Side-chain changes in a minibinder against a DUF4325 protein

The target is a DUF4325 domain-containing protein from Gammaproteobacteria: MVIGPEITGDAKMIEVRVGEFSRSPFGRKLEDGKFSGERFRKEKIAPSLRKGEKVWVYLDDVVPGYEYGSSFLHEAFGGLVLYEGFTEQELKARLKIVTEMKDVEQEIWEYIQAPAKYL

The starting design is a 78-residue minibinder: NKEKRKLKKKYKRILFRYKEEMKDIRKAKRRLRFLLSEGGGGGDEELEDLVKAYMSSINYAEEYERELRKLERKLERQ

Predicted structure:
């Protein structure tokens, strides 16, 4: 990405709703399922971050009773550091997790903070 | 010694991945039971994707179990 939008005080904010990707996403890698964490990362999060945009990810529009898989979260968000080249600092500035599920939000940030810990 | 520390570190990493898959298997099983009961609402495509992810998690867990046993043997020889 270029030096970003020195236009920077005005970086675009992009909303990403998990429920528009899948109402019940499962799986870590593309070969595991159609709506995997790898696909979510590559298609819905990383491109906007590479453009220098802010990304707000909404988690709450999934089906009732659905539980986010740990491998999905690790691949989708920890993968931003492991595979897409972003830093934790960069993500703290430009990635926001919007959810009532604070335990899921905490898990996401734990993966971002130490994604290689158990790799 | 240095080699033993590397093996223990790898063991902890694989054990963590194994535990992740086991949690995902439990969650997928709960969701499958719901979808296959009278209360299911997911439609055929969602059910198919969930079954695929469930089976994949089982396969990963079995692979990790085999790797853990291999590492245990190596650690016993250190």
């Amino acid at each position: 990405m270029v030096i970003g939008p020195e236009i920077t005080g005005d970086a675009k904010m992009i909303e990403v709703r998990v429920g528009e990707f899948s109402r019940s996403p499962f799986g870590r890698k593309l070969e595991d399922g159609k709506f995997s964490g790898e696909r979510f990362r590559k298609e819905k999060i990383a491109p906007s971050l590479r453009k220098g945009e802010k990304v707000w990810v909404y988690l709450d529009d999934v089906v009732p009773g659905y539980e986010y898989g740990s491998s999905f979260l690790h691949e989708a968000f920890g993968g931003l550091v492991l595979y897409e080249g972003f830093t934790e600092q960069e993500l703290k500035a430009r990635l926001k997790i919007v959810t009532e599920m604070k335990d899921v939000e905490q898990e996401i940030w734990e993966y971002i903070q130490a994604p290689a810990k158990y790799l | 010694n240095k080699e033993k520390r590397k093996l223990k570190k790898k063991y902890k990493r694989i054990l963590f991945r194994y535990k992740e898959e086991m949690k995902d298997i439990r969650k997928a099983k709960r969701r499958l039971r719901f979808l296959l009961s009278e209360g299911g609402g997911g439609g055929d495509e969602e059910l198919e994707d969930l079954v695929k992810a469930y089976m994949s998690s089982i396969n990963y867990a079995e692979e990790y179990e085999r790797e853990l046993r291999k590492l245990e043997r190596k650690l016993e020889r250190q």

All structures and binding effects here are model predictions, not experimental findings. Target residues are labelled as such, and all others belong to the binder.

Two helices meet the target. On helix 1, R13, F16 and R17 lie against the target's C-terminal end, D24 hydrogen-bonds to target S70 and S71, and K27, R30 and R31 follow the target loop from V63 to Y68. Helix 2 runs past target D32, K34 and F35. Both helices touch target F26, through A28, L50 and A53. Each mutant is built on and compared with the reference, the best design so far.

1. R31L changes a helix 1 arginine that rests on target V63 and hydrogen-bonds to the target P64 backbone. The change is predicted to help, and this mutant becomes the reference. L31 sits against target Y66, suggesting that a compact hydrophobic side chain suits this loop.

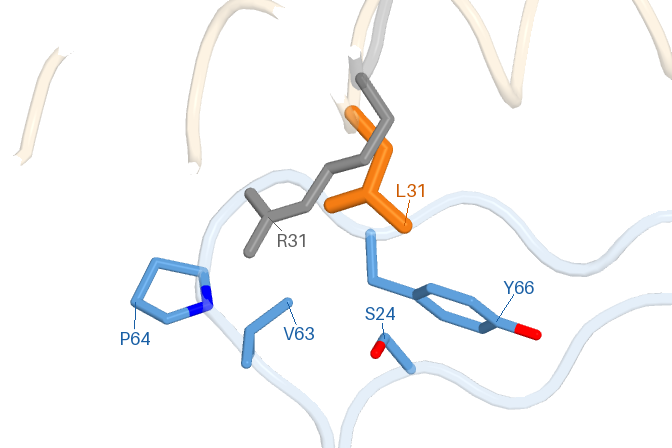
R31L near target V63, P64 and Y66, with the old side chain gray, the new one orange and target residues blue. Dashes in these pictures mark polar contacts in a single prediction; the description keeps to bonds found in a majority of the models.

2. E21H changes a helix 1 glutamate that only brushes target S71. Predicted affinity goes sharply down. H21 finds no lasting partner, and D24 slips off target S70, so the damage may be indirect.

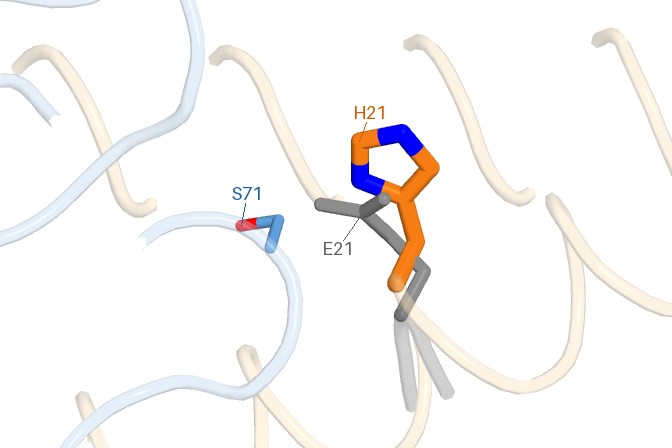
E21H beside target S71.

3. R17M replaces an arginine that hydrogen-bonds to the target Y118 backbone, touches target L119 and sits near the like charge of target R28. For predicted binding, it is very harmful. M17 merely grazes target R28. The lost hold on the target's tail probably outweighs any relief from repulsion.

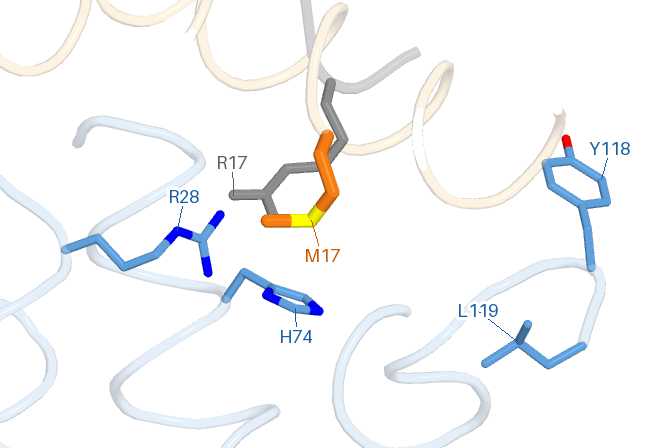
R17M with target R28, Y118 and L119.

4. R30D/A53M changes the salt-bridge partner of target E67 and a helix 2 alanine on target F26. The modelled complex seems more loosely bound. M53 reaches further, adding target G27, D32, G33 and S36, but D30 now faces a like charge. Repulsion is a plausible cause, though neither change is isolated.

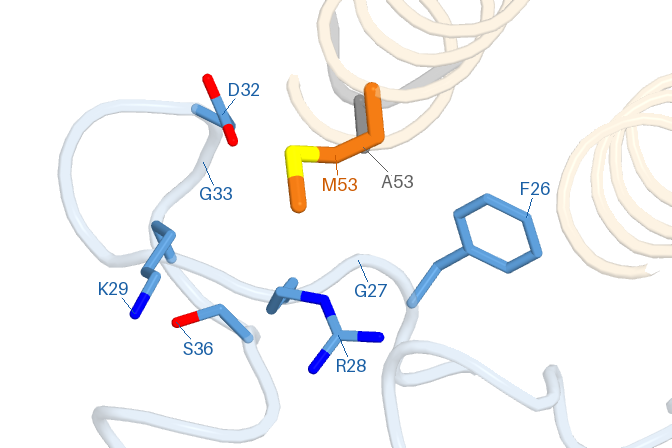
A53M among target F26, G27, D32, G33 and S36.

5. D24R/Y60H changes the aspartate bonded to target S70 and S71 and a helix 2 tyrosine hydrogen-bonded to target D32. Predicted affinity is much lower, and no reliable binding arrangement emerges. Arginine cannot accept hydrogen bonds as aspartate does, which may matter, but Y60H could contribute too.

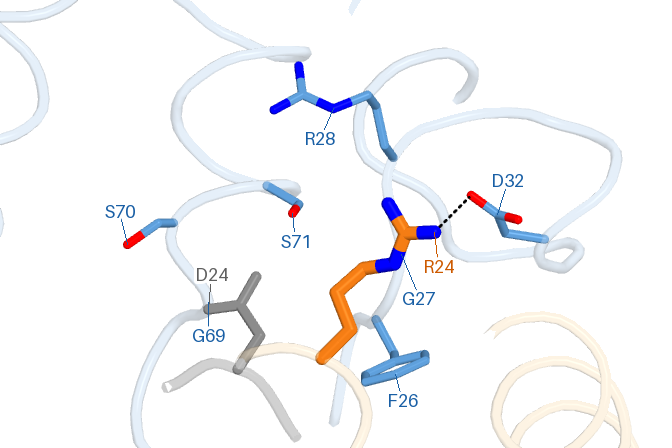
D24R with target F26, G69, S70 and S71.

6. R30K/D49R changes the partner of target E67 and a helix 2 aspartate that bonds to the backbone of target K34 and F35. The pair appears to strongly disfavor binding in the model, leaving the binder's placement uncertain. K30 keeps its charge, so a long cation beside target K34 is the likelier problem.

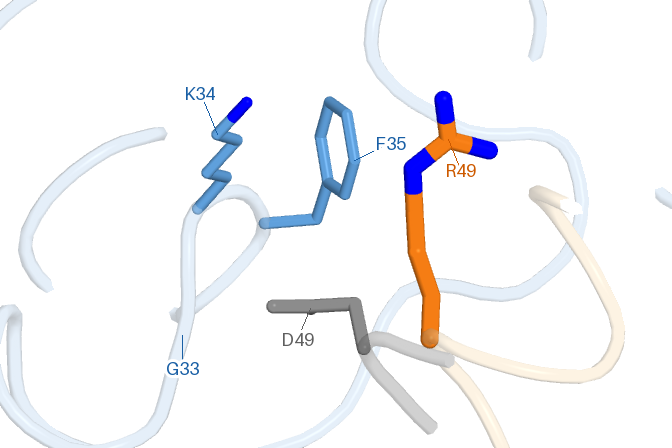
D49R beside target G33, K34 and F35.

7. A53E/Y60I changes helix 2 residues touching target F26 and D32, respectively. The pair is predicted to hurt badly, and the complex has no dependable geometry. E53 might crowd the loop or repel target D32, while I60 lacks the hydrogen-bonding hydroxyl.

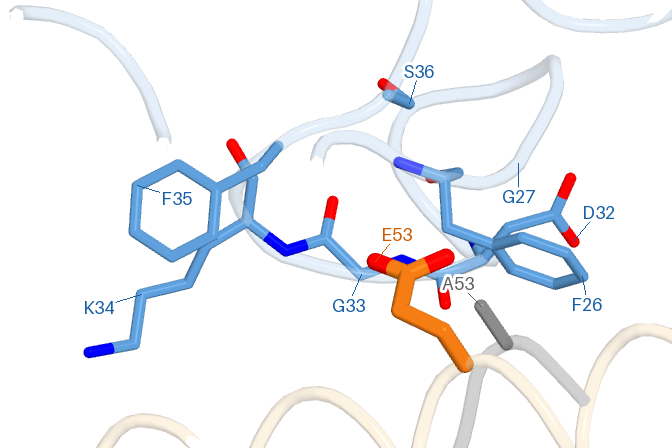
A53E near target F26, D32 and G33.

8. E20P replaces a helix 1 glutamate that hydrogen-bonds to target S70 and lies near target E107. Predicted affinity goes down. P20 only skims target S70. The lost bond and proline's tendency to disturb helices are both reasonable explanations.

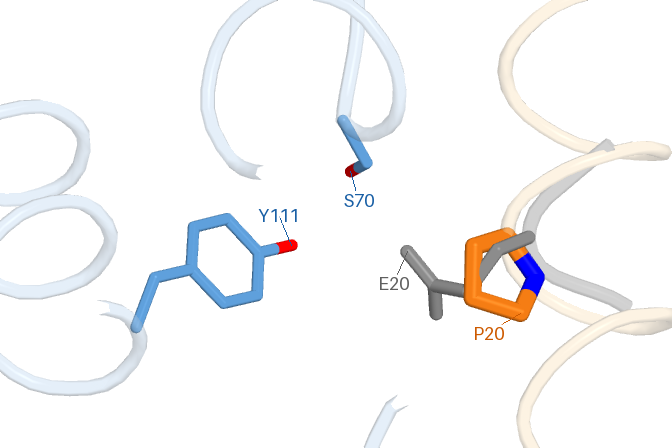
E20P with target S70 and Y111.

9. R17E/A53D changes the arginine on the target's tail and the alanine on target F26. For computed binding, the pair is very harmful, and no trustworthy placement results. Any attraction between E17 and target R28 apparently fails to offset losing arginine's hydrogen bond, adding an acid near target D32, or both.

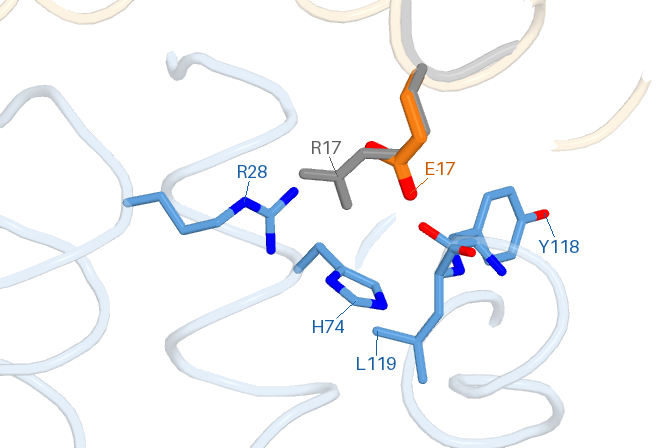
R17E laid onto the earlier design's pose, with target R28, Y118 and L119.

10. E45G removes a helix 2 side chain that pairs with target K34 and leans on target F35. The predicted complex seems more loosely bound. G45 holds nothing, and D49 loses its backbone bonds to the same two residues, so E45 probably helps seat this stretch.

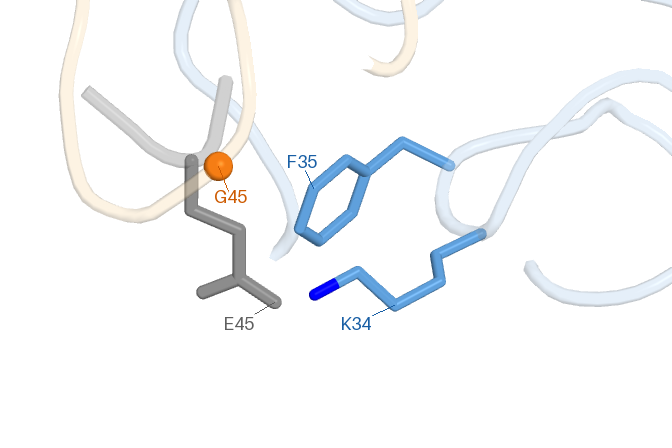
E45G beside target K34 and F35.

11. R13V changes a helix 1 arginine now in only faint contact with target L119. Expected affinity is lower. V13 actually gains packing against target Y118 and L119, while D24 loses some against target S70. The contacts do not clearly explain the result.

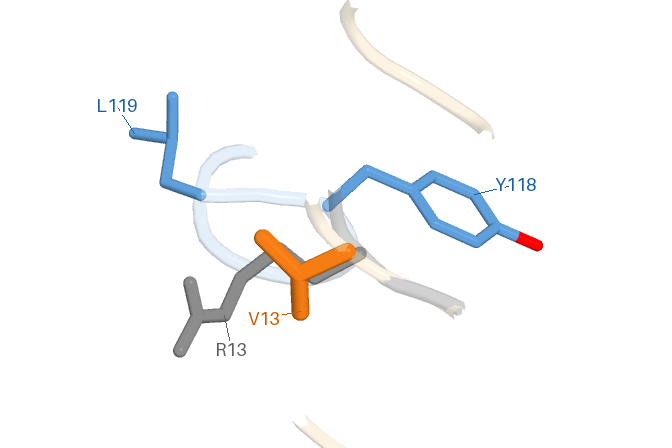
R13V with target Y118 and L119.

12. R17A/A28L/L31I changes helix 1 contacts with the target's tail, F26 and Y66, respectively. Together they appear to disfavor binding in the model. L28 keeps target F26 and I31 touches target V63 and Y66, but A17 loses the tail. That loss echoes R17M, although the drop here is smaller and cannot be assigned to one change.

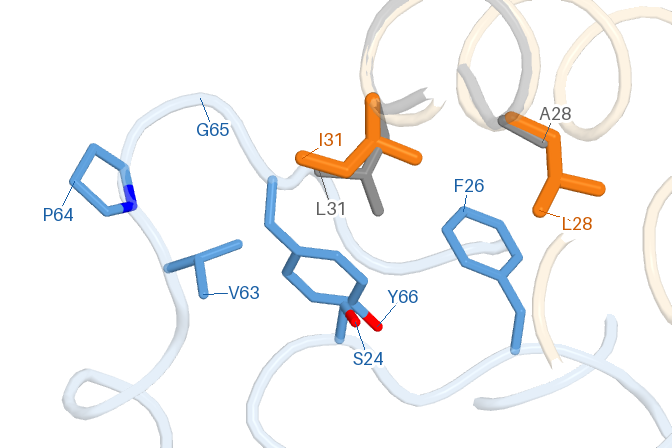
L31I and A28L with target F26, V63 and Y66.

13. R30Y/D49W/A53Y changes the residues facing target E67, K34 and F26, respectively. The set is predicted to hurt severely, with no well-defined docking. Losing the salt bridge and forcing two aromatic side chains against a close-lying loop could both contribute.

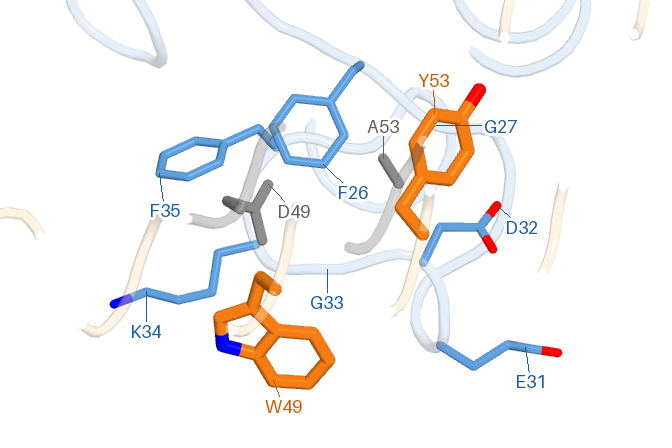
D49W and A53Y near target F26, D32, K34 and F35.

14. E45Y again replaces the glutamate paired with target K34. Predicted affinity goes steeply down. Y45 makes no lasting contact, and D49 loses its backbone bonds, as with E45G. Since both a tiny and a large neutral residue fail here, the charge probably matters.

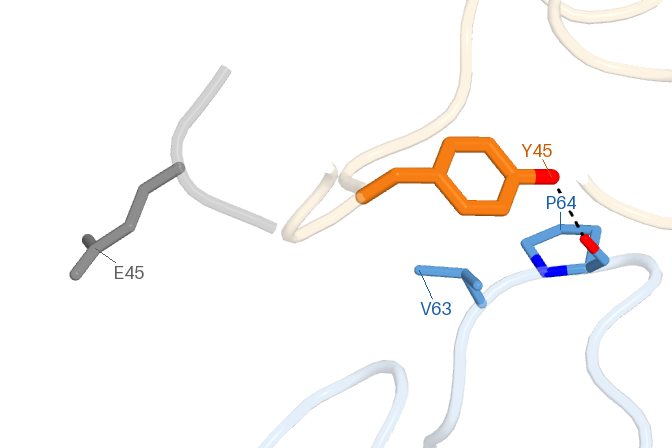
E45Y with target V63 and P64, the old binder laid onto the new pose.

15. F16A/R17Y/Y60F changes two residues on target Y118 and the tyrosine bonded to target D32. For predicted binding, this is very harmful. Y17 bonds to the backbone of target Y118 and L119, but A16 loses contact and F60 hardly reaches target D32. The new bonds apparently cannot make up for those losses.

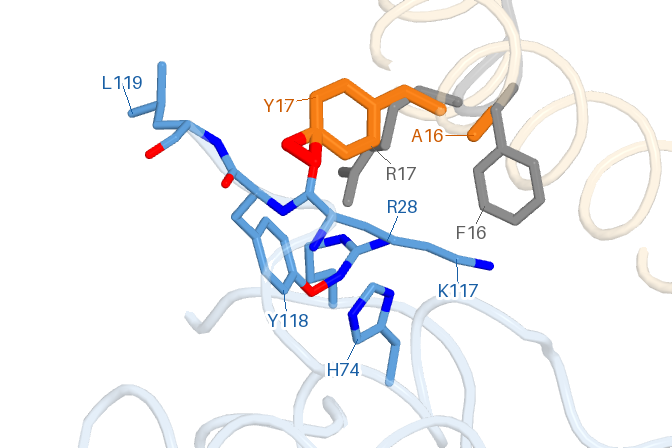
R17Y and F16A with target K117, Y118 and L119.

16. D49Y/A53L changes the aspartate on target K34 and F35 and the alanine on target F26. The modelled complex seems far more loosely bound, without a convincing arrangement. As before, this face of helix 2 may lack room for added bulk.

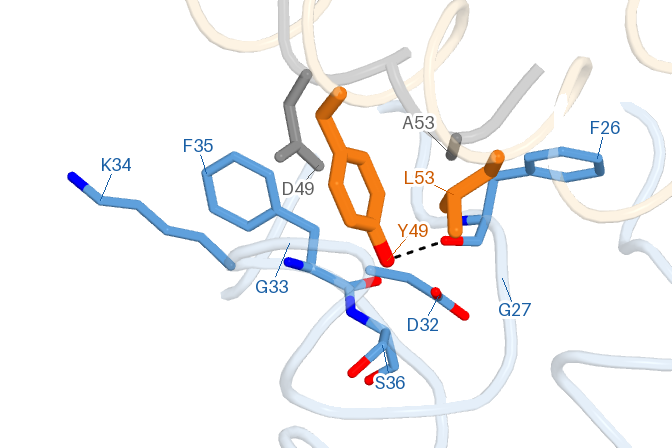
D49Y and A53L near target F26, D32, K34 and F35.

17. G42V/Y64K changes a loop glycine and a helix 2 tyrosine, neither in regular contact with the target. Predicted affinity is higher, and this mutant becomes the reference. V42 lightly brushes target R23, S24 and V63, while K64 stays clear. Elsewhere, E21, D24 and E46 gain hydrogen bonds to target S71, S70 and S24, respectively, while E20 and Y60 each lose one. A small reseating may explain the gain, but neither change can be credited alone.

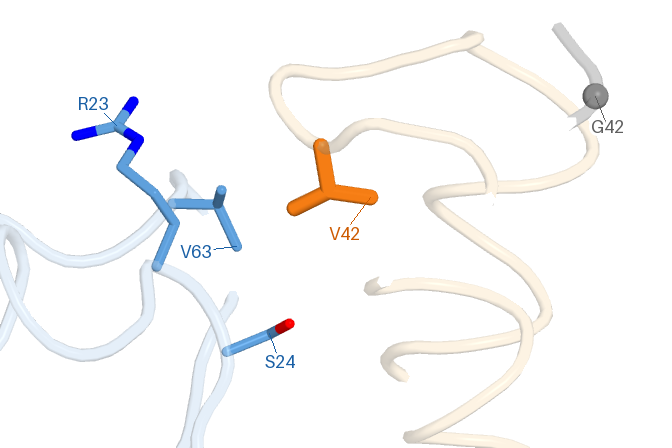
G42V with target R23, S24 and V63, the old binder laid onto the new pose.

18. D49S/A53G/M55Y changes the aspartate against target G33, K34 and F35, the alanine on target F26, and a helix 2 methionine with no regular target contact. Together they appear to favor binding in the model, and all three are kept. S49 bonds to the backbone of target K34 and F35, G53 makes a backbone-to-backbone bond with target D32, and Y55 has no partner. K52 also gains contact with target D32, so smaller side chains may let the helix settle closer.

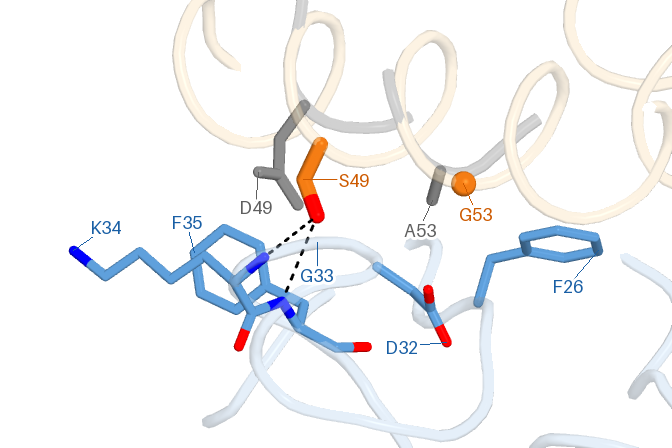
D49S and A53G with target F26, D32, K34 and F35.

The best design is this last mutant, R31L/G42V/D49S/A53G/M55Y/Y64K, predicted to bind far better than the start: NKEKRKLKKKYKRILFRYKEEMKDIRKAKRLLRFLLSEGGGVGDEELESLVKGYYSSINYAEEKERELRKLERKLERQ

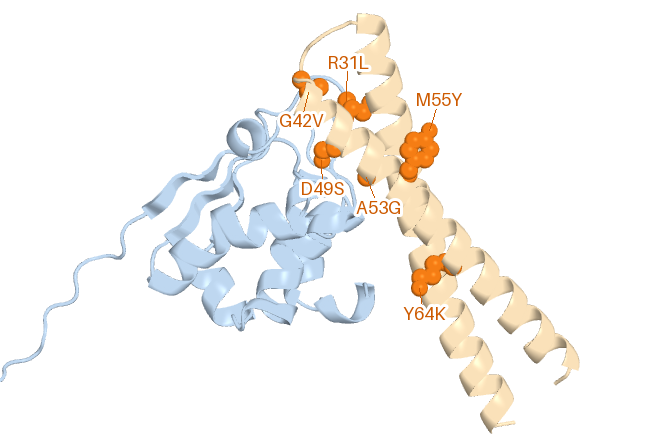
The final complex, with the target pale blue, the binder pale orange and side chains that differ from the start as orange spheres.

On helix 1, the predictions favor an aromatic F16 and a hydrogen-bonding R17 at target Y118, acids at 21 and 24 around target S70 and S71, a positive residue at 30 for target E67, and leucine at 31 against target Y66. On helix 2, they favor an acid at 45 for target K34 and small residues at 49 and 53 along the target backbone from D32 to F35, while A28 and L50 cover target F26. Single changes support the choices at 17, 21, 31 and 45, and the rest are inferred from combined changes or contacts. The predictions argue against valine at 13, proline at 20, charge reversals at 17, 24 or 30, bulk at 49 or 53, and an acid at 53.